# Reading the interface between a minibinder and a Pseudoalteromonas orphan protein

The surface this binder covers is mostly a set of strands, with nonpolar side chains flanked by charged ones and an acidic loop alongside. It belongs to an orphan protein from Pseudoalteromonas, possibly just one domain of it.

Target sequence: MLSKYVSALAMCGLLVLSPFTYADLSSVPKPDNLDIRMQLDDEYPMILTGFVRLNAQQVLNFYFDKLGDPTNMVEEIGRQTLFFKQSNETIKISVYQQNDWTEISIMVTQ

Starting binder, 81 residues: SIEEVIEKFFEVVDELRKIIKEYDDDEDARHLLSLLDRMEKKSRELLENGPDVPEDELEDYFRRFLQFIGDNVDEIIRKHQ

The predicted pose of the binder on its target:
């Protein structure tokens, strides 16, 4: 159900083309082969979570390369969070190292 | 049973909502509350009108939902310590 619901939510998010709130997550870079598990992007706040077969440092480097210097970084045990400002949006990316893969959580607020 | 899992899931969502509401002067908490309510509404719609889904996939969805919200609640709490 959850992978189907995540897939259905992603499809519904794409199929629900609301002209008044559609600032979708397509503007936020995502690593290749991201296995998206949860996504809700029909209005702000928008979220996406998923897994990728990269280590946490590779994920951080990906976002540094794509988005430049974060406006803030928070490092906690087992989690690193990057904040970027882009246009009128705040992009929050949390990175969780798990064994051979990394979980990424993206939240976009306005 | 899956019915018990669903019931427990929404009980935890309710408890998280109560905690988030204690920080209603914090912008991050207001964002998280709005997001929690939207995620809960989508969850109910999918359970009522969505396709049949294997039980283990549903439990994984609930776990990820609660983990995401819980992590953000922890951040809010730590900010106010």

The binder's helix 2 lies against the target's L40, I47 and the loop from D42 to P45. Helix 3 crosses the strands, from target R37 to E76. Each step makes one substitution in the reference, meaning the best design so far. All structures and outcomes here come from computation, and none has been checked by experiment.

## Step 1: S34N

S34N is worth a look, because it is predicted to improve binding. On helix 2, serine only grazes target P45, whereas the larger asparagine rests against it. The closer fit may help, although the whole binder also shifts, which blurs the cause. This variant becomes the reference.

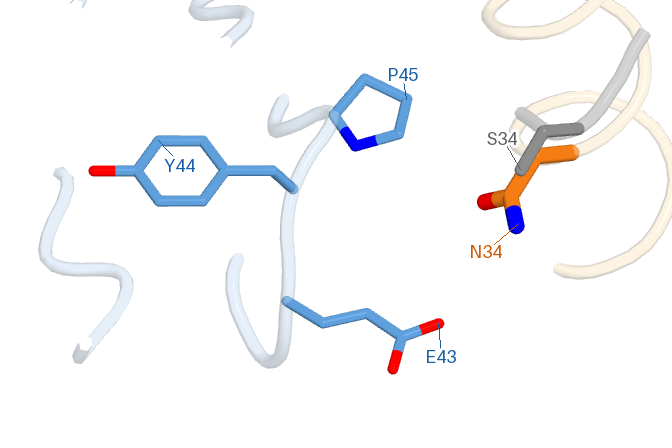
S34N near target E43, Y44 and P45, with the old side chain gray, the new one orange and target residues blue. Throughout, dashed lines are the polar contacts of just the one model drawn; the description keeps to bonds found in a majority of the models.

## Step 2: K42M

The binder bearing K42M is expected to stick less well than the reference. This helix 2 lysine brushes target L40, while methionine packs against both L40 and target M38. The extra nonpolar contact does not explain the loss, though giving up a positive charge near the acidic loop might. K42 stays.

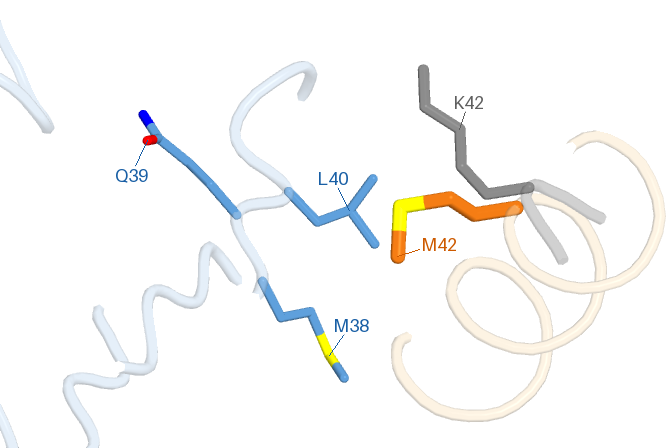
K42M beside target M38, Q39 and L40.

## Step 3: R38F

The R38F variant is predicted to bind far less strongly than the reference. From helix 2, arginine lies against target L40 and E43, forms salt bridges with D42 and E43, and hydrogen-bonds to the backbone of E43 and P45. Phenylalanine can supply neither the charge nor the hydrogen bonds, which may be why the variant cannot be placed reliably on the target. R38 is kept.

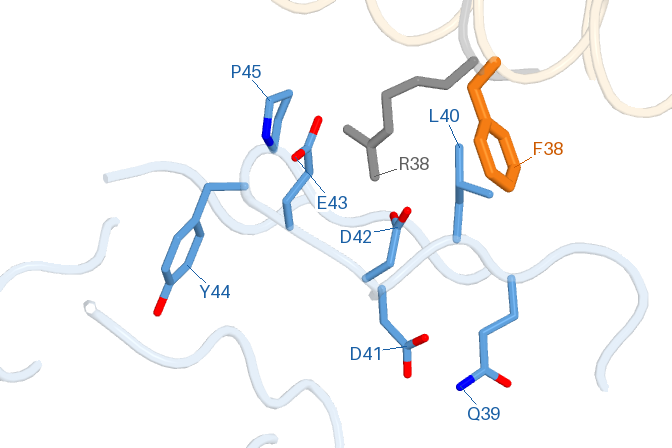
R38F laid onto the earlier pose, beside target residues Q39 through P45.

## Step 4: H31E

Against the reference, H31E likely loses on binding by a wide margin. Both side chains pack from helix 2 against target P45 and T109, but the binder shifts and its N34 loses contact with P45. Plausibly, a carboxylate is costly to shield from water against these uncharged partners, especially near an acidic loop. The substitution is dropped.

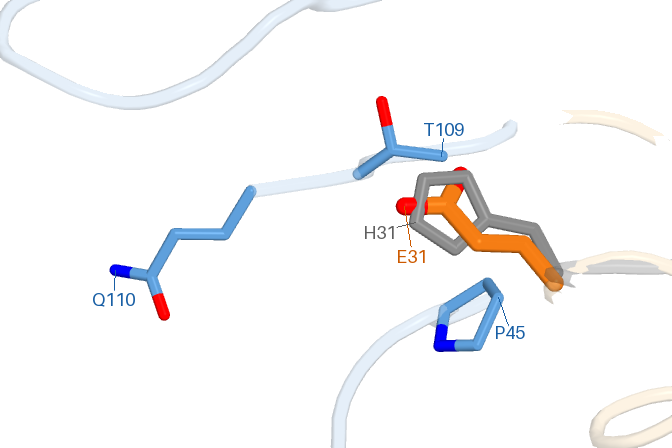
H31E near target P45, T109 and Q110, with the old binder laid onto the new pose.

## Step 5: D71N

With D71N, the predicted interaction is essentially undisturbed. Aspartate on helix 3 forms a salt bridge with target R79 and a hydrogen bond with target Y96. Asparagine gives up the bridge but keeps the hydrogen bond and leans on Y96, so the charge seems dispensable. A tie leaves the reference unchanged.

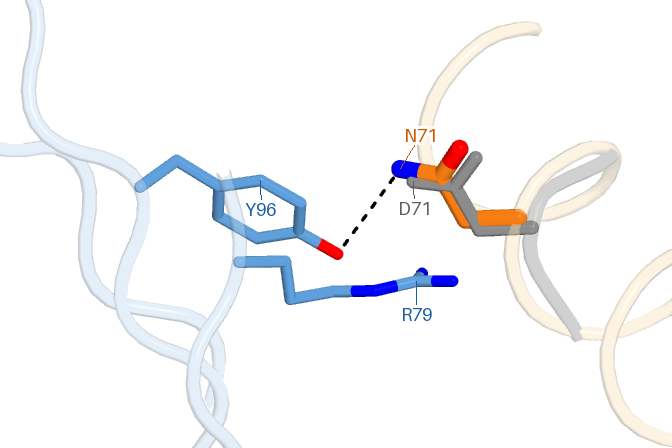
D71N with target R79 and Y96.

## Step 6: D60W

With D60W, affinity will probably decrease. The helix 3 aspartate pairs with target R37, and tryptophan replaces that salt bridge with packing against R37 and target F51. Binder Q67 also loses its hydrogen bond to target E103, but that happens harmlessly with D71N too. The lost charge pair is the likelier cause, and D60 stays.

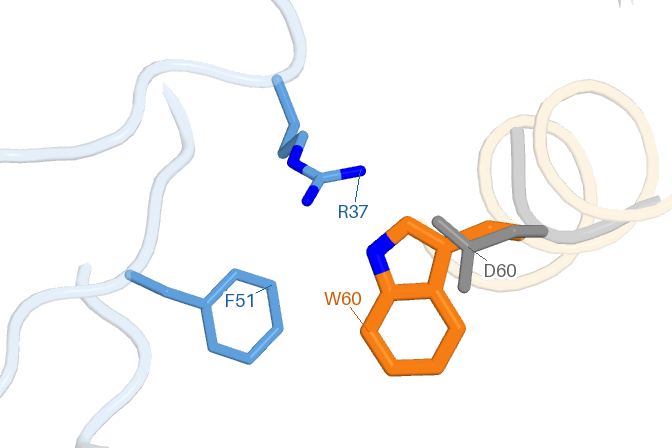
D60W with target R37 and F51.

## Step 7: R38Y

R38Y merits a look, because it is predicted to impair binding severely. Tyrosine packs against target L40, D42 and E43 and hydrogen-bonds to D42, but arginine's salt bridges and backbone hydrogen bonds are gone. A new bridge from binder K42 to target D42 does not make up for them. Taken with R38F, this suggests the loop needs a positively charged hydrogen-bond donor here. R38 remains.

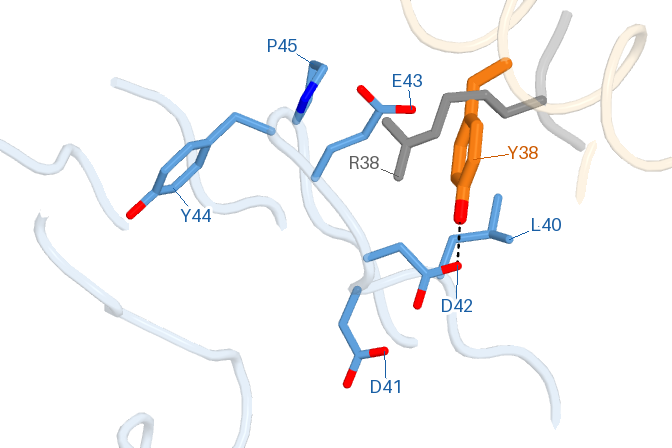
R38Y beside target residues L40 through P45.

## Step 8: H31L

The binder bearing H31L is expected to stick better than the reference. Leucine meets the same target residues as histidine, P45 and T109. With glutamate faring so badly here, a reasonable inference is that the spot prefers a nonpolar side chain.

Other contacts rearrange too. Binder M39 moves from target M38 to L40, and binder Y61 gains a hydrogen bond to the target's Q39 backbone. Binder N34 no longer packs against P45, so that contact is apparently not essential. H31L joins S34N in the new reference.

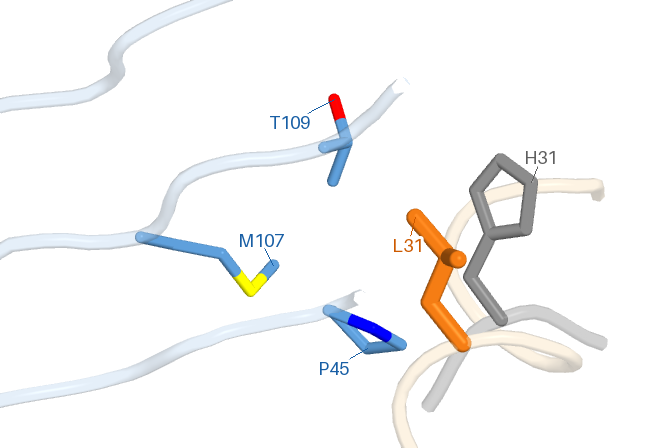
H31L near target P45, M107 and T109, with the old binder laid onto the new pose.

## Step 9: M39F

The M39F variant is predicted to bind less strongly than the reference. Methionine on helix 2 settles against target L40, which phenylalanine hardly reaches. Both are nonpolar, so shape probably matters: a flexible chain can fit where a rigid ring cannot. M39 is kept.

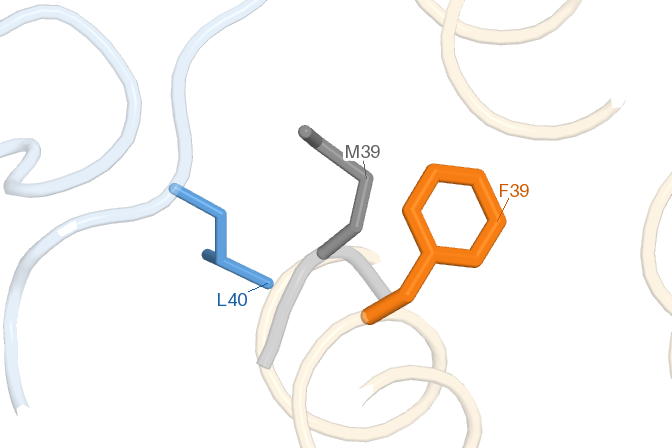
M39F beside target L40.

## Step 10: L46R

Against the reference, L46R likely loses heavily on binding. This helix 2 leucine only skims target P19, and arginine finds no lasting partner on the target. So small a change in contacts does not account for the result. Leucine may instead help hold the binder's own helices together, and it stays.

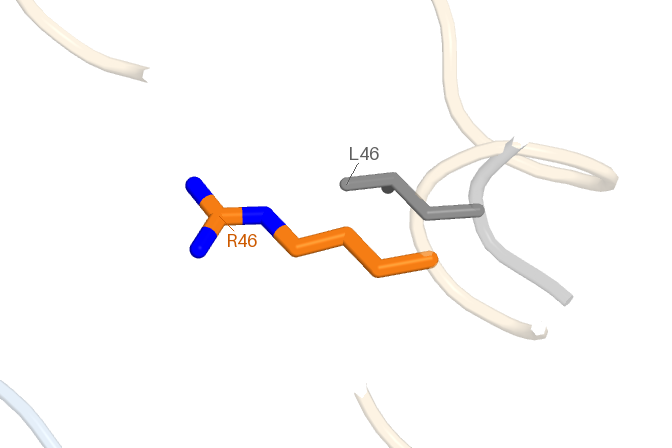
L46R with the old binder laid onto the new pose and no target residue close enough to draw.

## Step 11: Q67R

With Q67R, the modelled interaction is about as strong as before. In the current reference, this helix 3 glutamine has no persistent target contact, while arginine reaches target E103 to form a salt bridge. Such pairs can gain little when they compete with water, which may be the case here. The substitution is not adopted.

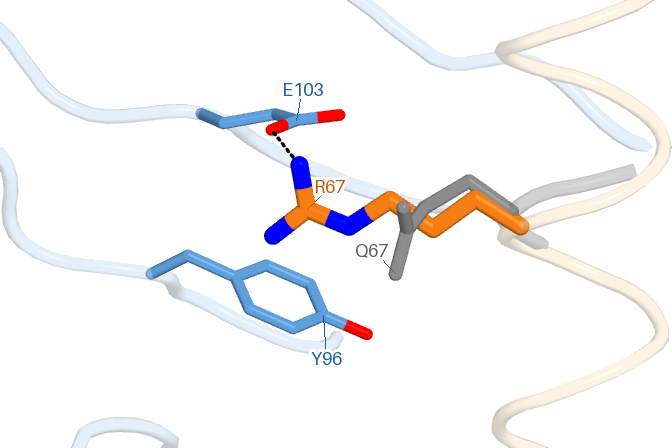
Q67R with target Y96 and E103.

## Step 12: R64Q

With R64Q, affinity will probably stay put. Arginine on helix 3 packs against target R37, M38 and F51, placing its charge near that of R37. Glutamine removes this repulsion but loses the F51 contact, and binder D71 ends up near the like-charged target E103. These effects may cancel, and R64 remains.

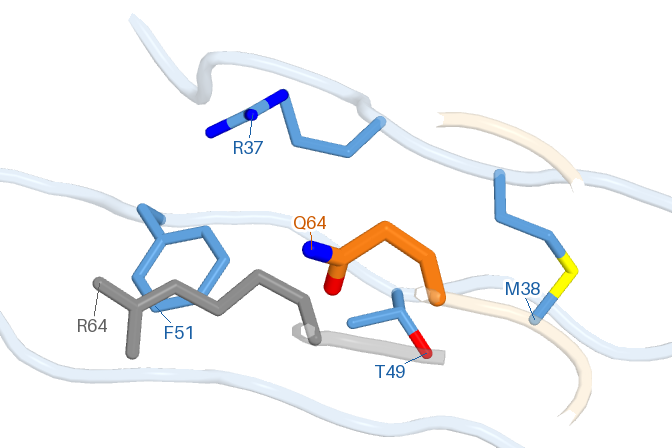
R64Q among target R37, M38, T49 and F51.

## Step 13: R78K

R78K is worth a look, because it barely moves predicted binding. Near the end of helix 3, either side chain forms a salt bridge with target E76. Lysine therefore seems an adequate stand-in, but the reference keeps R78.

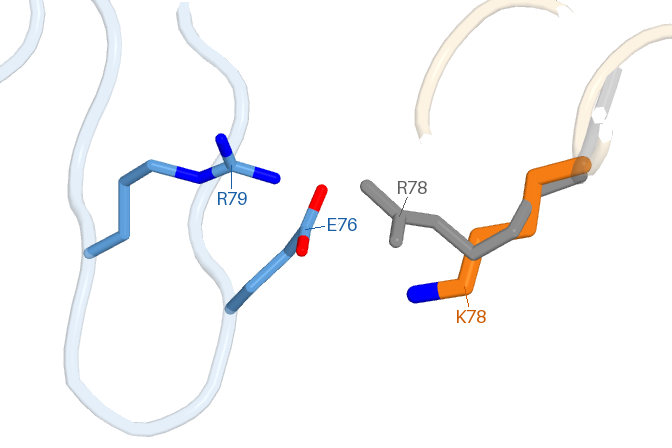
R78K with target E76 and R79.

## Step 14: N49T

The binder bearing N49T is expected to stick about as well as the reference. At the end of helix 2, neither asparagine nor threonine stays in touch with the target. The pose shifts without apparent benefit or cost, and N49 is retained.

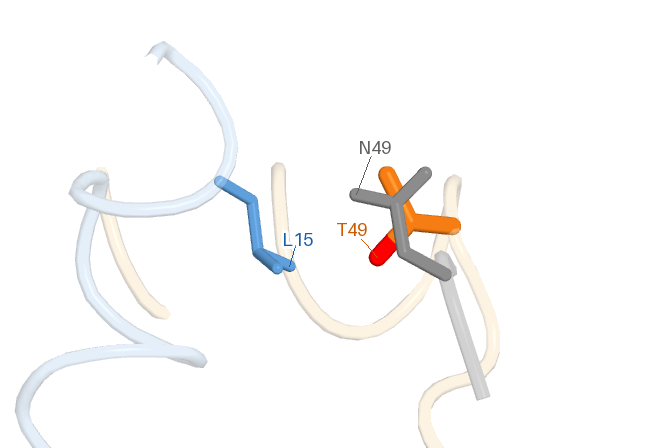
N49T near target L15.

## Step 15: V12K

The V12K variant is predicted to bind far less strongly than the reference. Neither side chain at this helix 1 position has a sustained target contact, yet the binder shifts. Its Y61 loses the hydrogen bond to the target's Q39 backbone, and its R64 stops packing against target R37 and M38, although other contacts form. The effect looks indirect, perhaps because lysine disturbs the helix bundle. V12 stays.

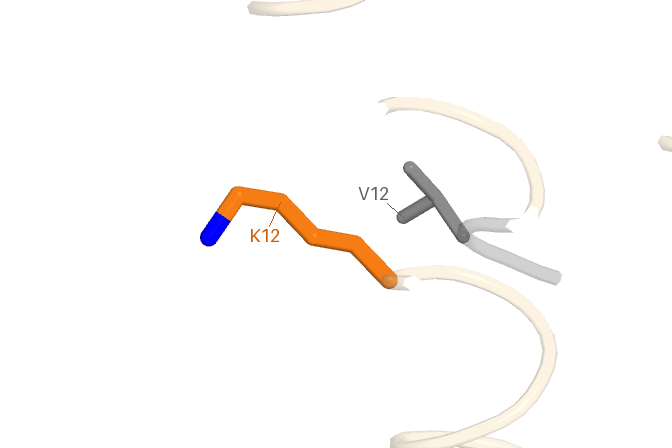
V12K, with no target residue close enough to draw.

## Step 16: N49H

Against the reference, N49H likely ties on binding. Histidine, like asparagine and threonine at this helix 2 position, makes no durable target contact. Binder R38 loses its salt bridge to target E43, so that particular link may be expendable while the arginine remains. The reference is unchanged.

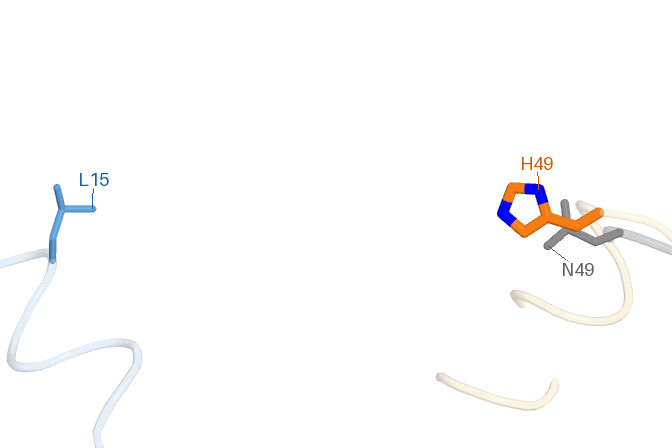
N49H near target L15.

## What this target wants from a binder

The best design carries S34N and H31L, and is predicted to bind far better than the starting binder.

Final sequence: SIEEVIEKFFEVVDELRKIIKEYDDDEDARLLLNLLDRMEKKSRELLENGPDVPEDELEDYFRRFLQFIGDNVDEIIRKHQ

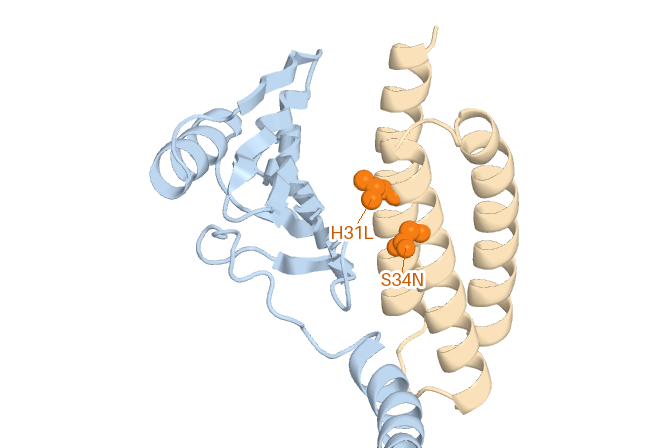
The final complex, with the target pale blue, the binder pale orange and the side chains of S34N and H31L as orange spheres.

On helix 2, the predictions favor arginine at binder position 38, where it engages the acidic loop, and nonpolar leucine at 31, against target P45 and T109. They prefer flexible methionine at 39 and lysine at 42, both beside target L40. Asparagine is favored over serine at 34, for uncertain reasons.

On helix 3, they favor aspartate at 60, opposite target R37. Binder Y61, F65 and F68, with L35 from helix 2, cover a largely nonpolar patch that includes target M38, I47 and M107, and binder N72 and E75 engage target K92. None of these patch or K92 partners was varied, so their importance is inferred from the modelled structure alone. Binder positions 49, 64, 67, 71 and 78 tolerate the substitutions tried.

The predictions argue against aromatic replacements at binder positions 38, 39 and 60, and against an acid at 31. They also disfavor trading the nonpolar V12 and L46 for positively charged residues, even though these positions have little or no contact with the target.